# A nanobody against the Cas2 sheet

Cas2 is a bacterial CRISPR-associated endoribonuclease. The site considered here is mostly a face of its β-sheet, where aliphatic and aromatic side chains lie among charged and polar ones, together with neighboring loops.

Target sequence: MYCILVYDISDKRVAKVLKHCRQFLNWIQNSVFEGELTEAKIEEMLIGIKKIIKKEEDSVILFSMQSNKYLKKEILGVEKSQLISNYI

Starting nanobody (VHH) sequence: QVQLQESGGGLVQAGGSLRLSCAASGRTFSIVMMGWFRQAPGTEREFVAAIIVDAELTYYADSVKGRFTISIDKAKNTVYLQMNSLKPEDTAVYYCAATTWSGGSGTFDYWGQGTQVTVSS

Predicted structure:
């Protein structure tokens, strides 16, 4: 799956999140990572992010493209830290 | 809240061009990504194109790459879809969509009412 990760993370934690996410995705520019991941690697990455972020302050959105017809969105952090995975 | 209004749909001959617009209003500062989806009768709604607002990074479905271009005017909070080399299979209702930092369920949090695009042979 091709993934696009967008984030807004406190200065206190952003360096740690960047170091973690660089193991999985390419840093494109401020607040954006992207690249190809398996579902297993996506889960591994998100588990690590959840351990670092503070859900009352930080926000992470993961977009996944499985085909040219479908775009999946998953949300971490802020009042809505639970991942919401949907198939369009 | 965010409200989305599409415009620019219509009837065009195959090989022609159209430009769709989507004006966003309300709490637009919270928008992370905007995009276009389309739905033909009897089919599932499909992804067309998306843009990350701040970074202006663009993404396209394979079926439209090279023919469609998404862009944004941040000052107007308006996203455009330039559609060139139109084909009859591009006929659909086109929906603008947006997701925010505080968004909830689903793929995108806010949707427009849609604009009809009809491509005749």
């Amino acid at each position: 799956m091709y993934c696009i990760l967008v984030y807004d993370i406190s200065d206190k934690r952003v360096a740690k999140v960047l170091k973690h996410c660089r193991q999985f995705l390419n840093w494109i520019q401020n607040s954006v990572f992207e690249g190809e991941l398996t579902e297993a690697k996506i889960e591994e990455m998100l588990i690590g992010i959840k351990k670092i972020i503070k859900k009352e302050e930080d926000s992470v959105i993961l977009f996944s493209m499985q085909s040219n017809k479908y775009l999946k969105k998953e949300i971490l952090g802020v009042e809505k830290s639970q991942l919401i995975s949907n198939y369009i | 809240q965010v409200q989305l209004q599409e415009s620019g749909g219509g009837l065009v001959q195959a090989g022609g061009s159209l430009r769709l617009s989507c004006a966003a209003s309300g709490r637009t500062f919270s928008i992370v990504m905007m995009g276009w989806f389309r739905q033909a009768p009897g089919t599932e709604r499909e992804f067309v194109a998306a843009i990350i607002v701040d970074a202006e990074l663009t993404y396209y479905a394979d079926s439209v790459k090279g023919r469609f271009t998404i862009s944004i005017d941040k000052a107007k909070n308006t996203v455009y879809l330039q559609m060139n080399s139109l084909k009859p299979e591009d006929t659909a209702v086109y929906y603008c969509a947006a997701t925010t930092w505080s968004g909830g369920s689903g793929t995108f949090d806010y949707w427009g009412q849609g604009t009809q695009v009809t491509v005749s042979s």

Nothing here is measured experimentally; both the structures and the binding effects are computational predictions. Residues are numbered sequentially along each chain, without an antibody numbering scheme.

All edits are in the binder, within its three complementarity-determining regions (CDRs). Each mutant is made from, and compared with, the best design so far, called the parent.

## CDR1 and CDR2 against the strands

V32D changes binder Val32, a CDR1 residue resting against target Val6 and Ile61. Applied to this binder, the edit is predicted to be severely detrimental to binding. The mutant cannot be placed reliably on Cas2, so its contacts are unknown. Aspartate probably pays heavily for shedding water beside hydrocarbon side chains that cannot compensate its charge.

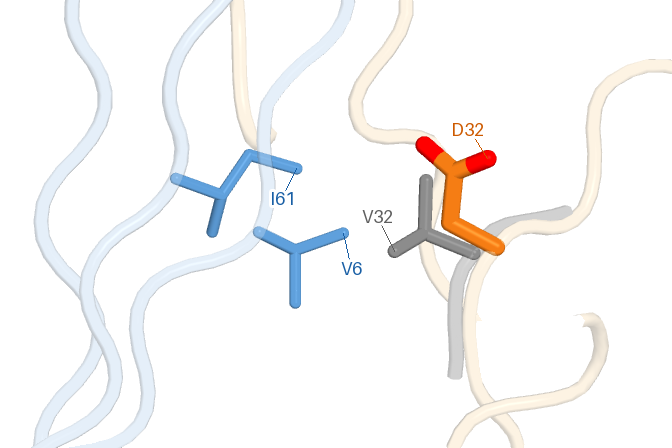
V32D laid onto the parent's pose, with the old side chain gray, the new one orange, and target Val6 and Ile61 blue. Each close-up shows one of several predicted models, with close polar atoms joined by dashes; the text follows the consensus of the predictions, so the two can differ.

L57I rearranges the branching of binder Leu57, which touches target Ile28 and Val32 from CDR2. In the predictions, this mutant looks like a wash. Isoleucine reaches the same partners, suggesting that either aliphatic shape suits this spot. The parent keeps leucine.

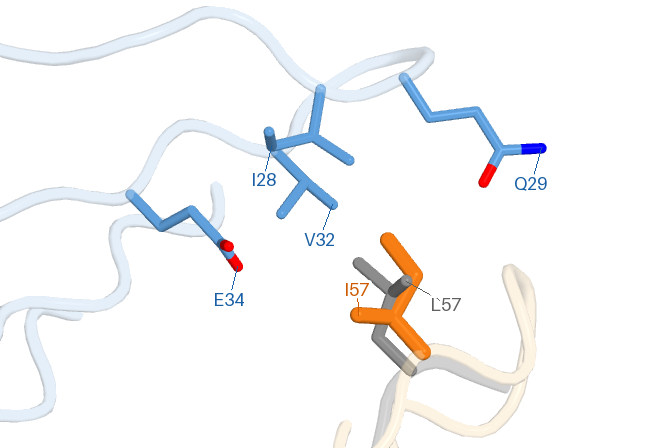
L57I beside target Ile28, Gln29, Val32 and Glu34.

## CDR3 along the sheet and its adjoining loop

D109N removes the charge from binder Asp109, which forms a salt bridge with target Lys73. The model's verdict is essentially unaltered binding. Asparagine hydrogen-bonds to the same lysine, so a neutral polar partner appears sufficient, and the edit is not carried forward.

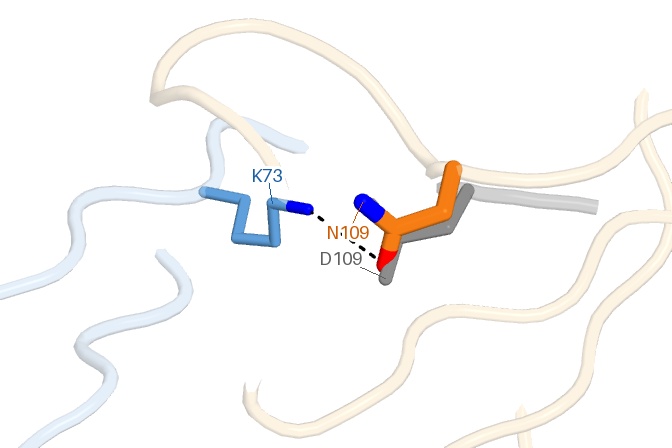
D109N with target Lys73.

S102N enlarges binder Ser102, which is linked to target Lys80 by a hydrogen bond involving the backbone. This edit is predicted to be neutral for binding. Asparagine finds no consistent partner, while binder Thr99 gains packing against target Lys73. The lost bond may be worth little, or the new contact may offset it. Serine stays.

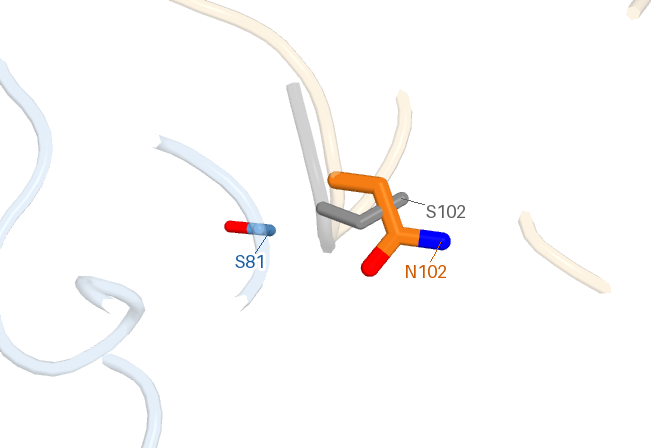
S102N near target Ser81.

W101R replaces binder Trp101, whose indole spreads across target Val6, Tyr7, Asp8, Ser59 and Ile61. As modelled, the mutant looks like a step backward. No dependable binding arrangement emerges. Although arginine could in principle pair with target Asp8, its flexible, charged side chain probably cannot replace the broad packing surface of the rings.

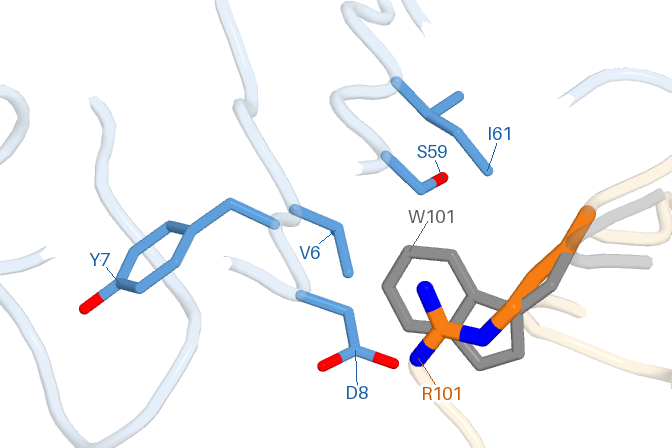
W101R with target Val6, Tyr7, Asp8, Ser59 and Ile61.

G106S adds a small polar side chain at binder Gly106, which only grazes target Lys73, Ile84 and Asn86. Computed binding is about the same. Serine makes a backbone hydrogen bond with target Lys73, and binder Thr107 gains contacts with target Leu71 and Lys73. Packing is lost elsewhere, including that of binder Phe108 on target Phe63, so gains and losses may cancel.

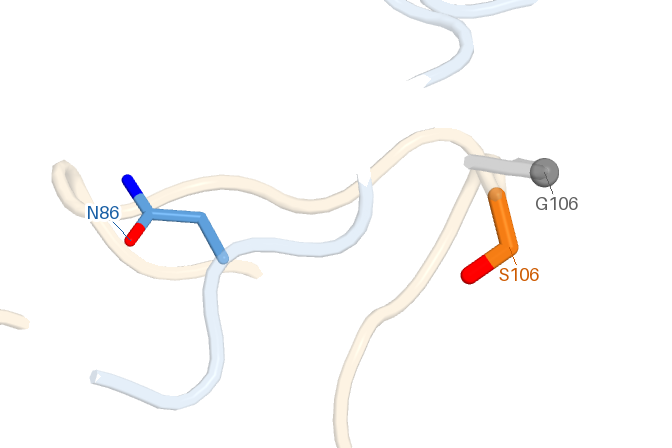
G106S near target Asn86.

G106N puts an amide at the same lightly engaged glycine. Applied to this parent, it is predicted to be neutral. The backbone bond to target Lys73 appears again and binder Thr107 packs more extensively, but binder Phe108 again leaves target Phe63, suggesting a similar trade.

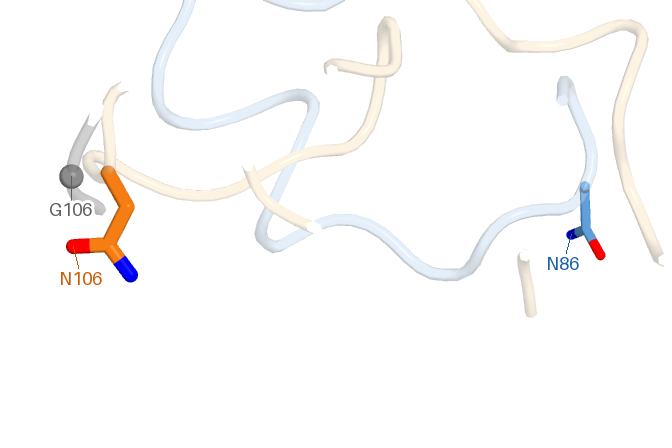
G106N near target Asn86.

G106Q replaces that glycine with a longer amide. This mutant, too, looks like a wash in the predictions. Glutamine makes the backbone bond to target Lys73, while binder Thr107 loses its own and bonds to the backbone of target Leu71. All these polar replacements seem to redistribute contacts without a net benefit, and the parent retains Gly106.

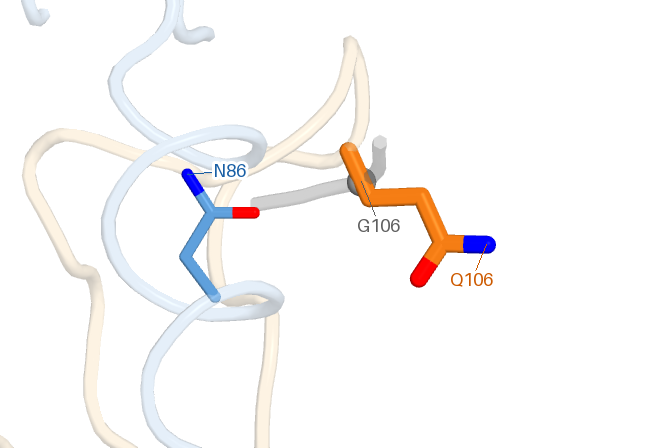
G106Q near target Asn86.

S102G strips the side chain from binder Ser102, the residue hydrogen-bonded to target Lys80. The model reports improved binding, and this mutant becomes the parent. Glycine forms backbone-to-backbone hydrogen bonds with target Lys80 and Ser81, and binder Thr99 settles against target Lys73. That last contact also appears with the neutral S102N, so it is unlikely to explain the gain alone. More plausibly, glycine allows a backbone shape or a close approach that serine and asparagine do not.

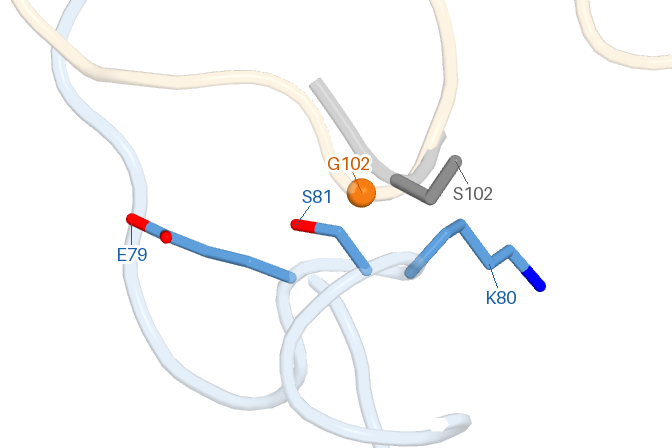
S102G alongside target Glu79, Lys80 and Ser81.

T100V swaps a hydroxyl for a methyl group on binder Thr100, which just brushes target Ile61. In the new parent, the edit is expected to be neutral for binding. Valine is equally peripheral, so the added hydrophobicity probably has little to act on. Threonine is retained.

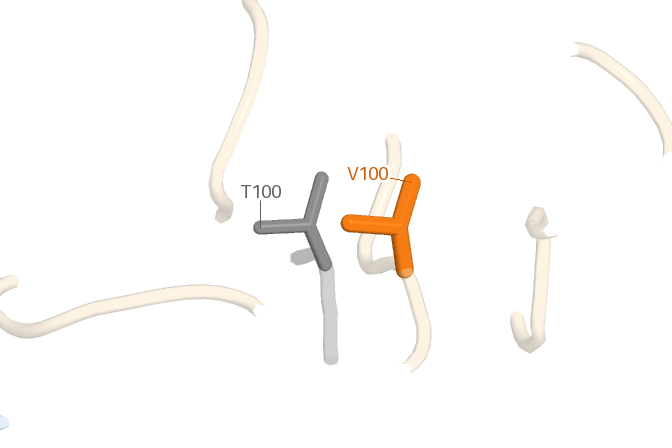
T100V, with no target residue close enough to be drawn.

## CDR2 and CDR1 on the nonpolar face

L57Y introduces an aromatic ring at binder Leu57, which lies against target Ile28 and Val32. The mutant looks like a step backward in predicted binding. Tyrosine keeps only the Ile28 contact, and nearby binder Tyr59 loses both its packing and its hydrogen bond with target Glu34. Since isoleucine is tolerated here, the likely problem is a bulky ring that fits poorly and disturbs its neighbor.

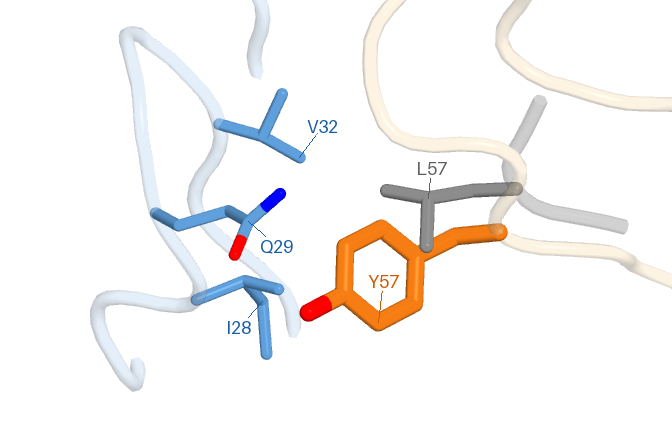
L57Y beside target Ile28, Gln29 and Val32.

M33R places a positive charge at binder Met33, a CDR1 residue nestled against target Phe63. The computed result is sharply impaired binding. With no trustworthy placement of the mutant, the reason has to be inferred from the parent. Methionine is flexible and nonpolar, well suited to an aromatic face, whereas arginine would bring a strongly hydrated group into greasy surroundings, near the like charge of target Lys73.

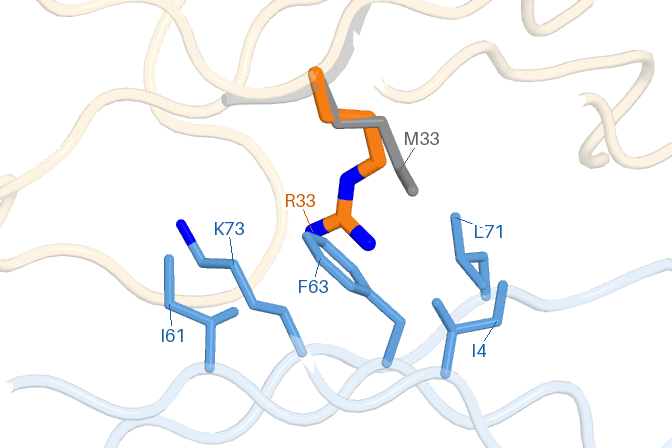
M33R laid onto the parent's pose, among target Ile4, Ile61, Phe63, Leu71 and Lys73.

Y59K changes binder Tyr59 in CDR2, which in this parent touches target Ile4 and Glu34 and hydrogen-bonds to the latter. The edit is predicted to be detrimental to binding. Lysine forms no salt bridge with the glutamate and instead lies against target Tyr2 and Met65. The binder shifts, and its framework residue Phe47 loses a backbone hydrogen bond with target Lys69 and packing on target Leu71. A charge seems poorly suited to this spot, despite the acid nearby.

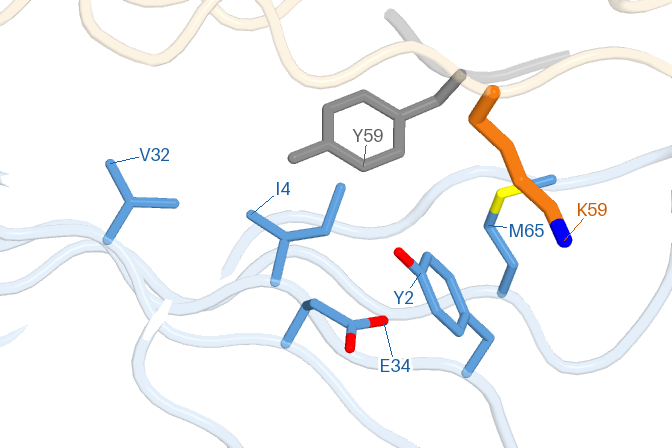
Y59K with target Tyr2, Ile4, Val32, Glu34 and Met65.

Y59L replaces the same tyrosine with a branched aliphatic residue, removing the hydroxyl available to target Glu34. In the model, this mutant looks like an improvement, and it becomes the parent, now carrying S102G+Y59L. Leucine fits among target Tyr2, Ile4, Met65 and Leu71. Other CDR2 contacts rearrange: binder Ile52 trades target Val32 for Ile4 and Phe63, while binder Leu57 leaves target Ile28 and Val32. Lysine also reaches target Tyr2 and Met65, so leucine's advantage probably lies in covering this patch without bringing a charge into it.

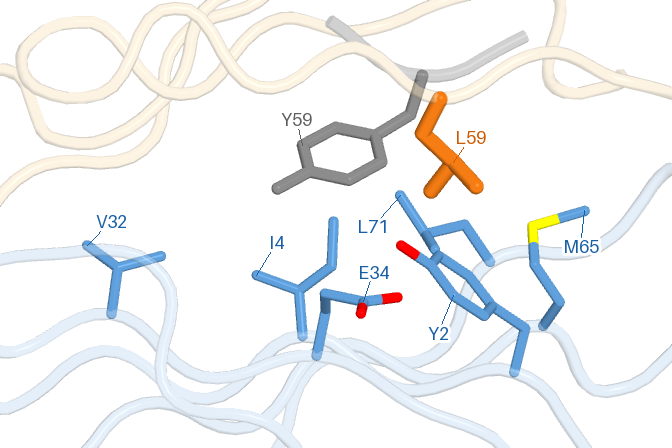
Y59L with target Tyr2, Ile4, Val32, Glu34, Met65 and Leu71.

## The large side chains of CDR3

W101N puts a small amide in place of binder Trp101, which spans target Val6, Tyr7, Asp8, Ser59 and Ile61. The model returns greatly impaired binding. Asparagine makes only glancing contacts, and the binder shifts. Its Leu59 loses target Met65 and Leu71, and its Gly103 loses a backbone bond to target Lys80. Together with W101R, this suggests that the broad indole anchors the binder and helps hold other contacts in register.

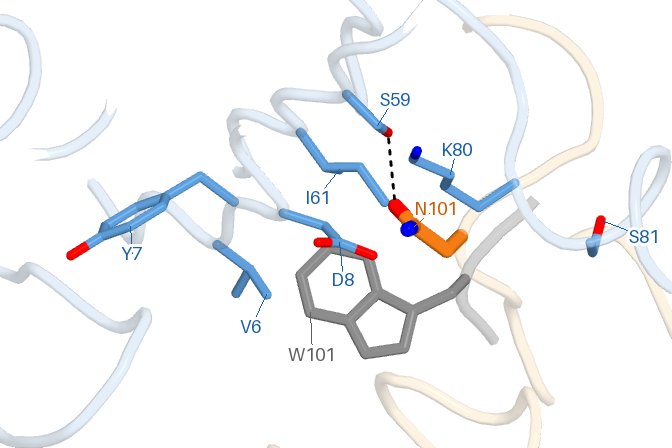
W101N with target Val6, Tyr7, Asp8, Ser59, Ile61, Lys80 and Ser81.

F108M exchanges the rigid ring of binder Phe108, which leans on target Phe63 and Leu71, for a flexible thioether. Applied to this parent, the edit is predicted to be beneficial, and it is carried forward. Methionine merely skims target Lys73, and binder Leu59 loses its contact with target Leu71, so the contacts do not explain the gain. A slimmer side chain might let CDR3 settle more comfortably, but that is conjecture.

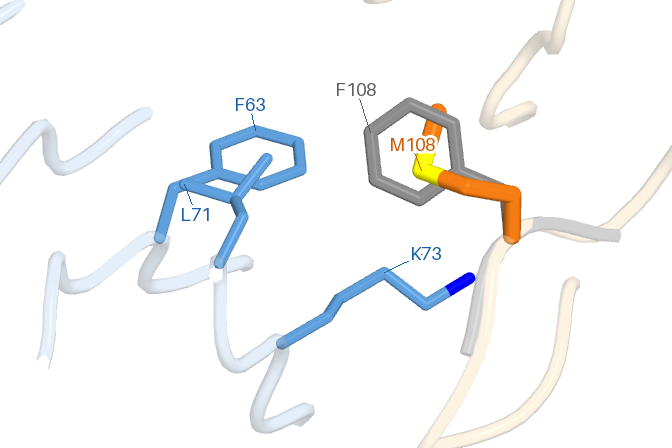
F108M near target Phe63, Leu71 and Lys73.

M108Y puts a hydroxyl-bearing ring at binder Met108, which has only that slight contact with target Lys73. By prediction, the mutant looks like a step backward, and methionine stays. Tyrosine lies against target Lys80 in a shifted complex. Some new packing appears, but binder Ile52, Leu59 and Thr99 lose their packing on target Val6, Met65 and Lys73, respectively. Both aromatic residues fare worse than methionine, consistent with a position that accommodates a flexible chain more easily than a ring.

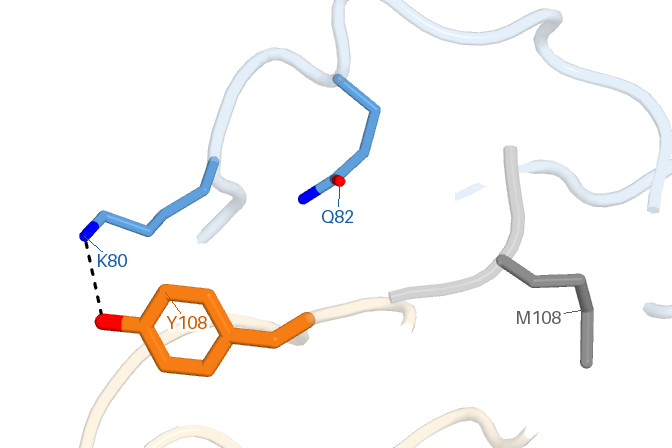
M108Y near target Lys80 and Gln82, with the parent laid onto the mutant's pose.

## The interface as a whole

The best design is S102G+Y59L+F108M. It is predicted to bind far better than the starting nanobody, and its interface is modelled with confidence.

Final sequence: QVQLQESGGGLVQAGGSLRLSCAASGRTFSIVMMGWFRQAPGTEREFVAAIIVDAELTLYADSVKGRFTISIDKAKNTVYLQMNSLKPEDTAVYYCAATTWGGGSGTMDYWGQGTQVTVSS

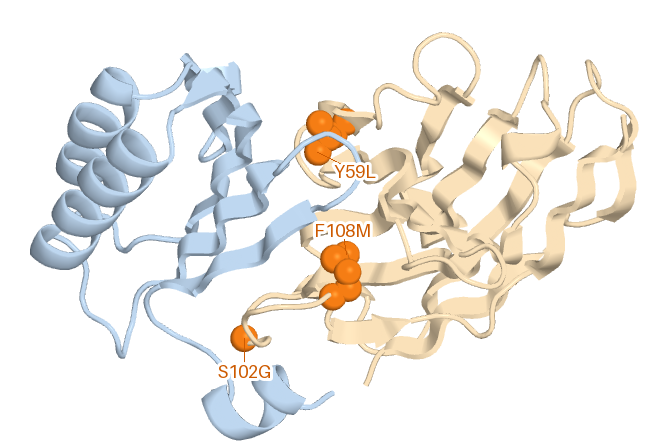
The final complex, with Cas2 pale blue, the binder pale orange, and side chains that differ from the start as orange spheres.

The predictions favor a binder that covers the Cas2 sheet with nonpolar side chains. Binder Trp101 supplies a broad aromatic surface over target Val6, Ile61 and their neighbors. Binder Val32 adds a compact aliphatic contact on the same patch, and binder Met33 covers target Phe63. In CDR2, leucine is the favored residue tested at position 59, facing target Tyr2, Ile4 and Met65, while position 57 accepts leucine or isoleucine. Binder Phe47 and Ile52 extend this packing, although no edit tests them directly.

Along target Lys73 and Lys80, the predictions favor a CDR3 that engages largely through backbone hydrogen bonds. Glycine is preferred at binder position 102, although in the final complex it is the adjacent Gly103 that bonds to target Lys80. Binder Gly104, Gly106 and Thr107 make backbone bonds with target Lys73, which accepts either aspartate or asparagine as its partner at binder position 109. At binder position 108, flexible methionine is preferred.

The binder changes to avoid, by these predictions, are charges like those tried at 32, 33, 59 and 101, a small polar replacement for Trp101, and bulky rings at 57 or 108. Polar side chains at 106 and extra hydrophobicity at 100 bring no expected gain.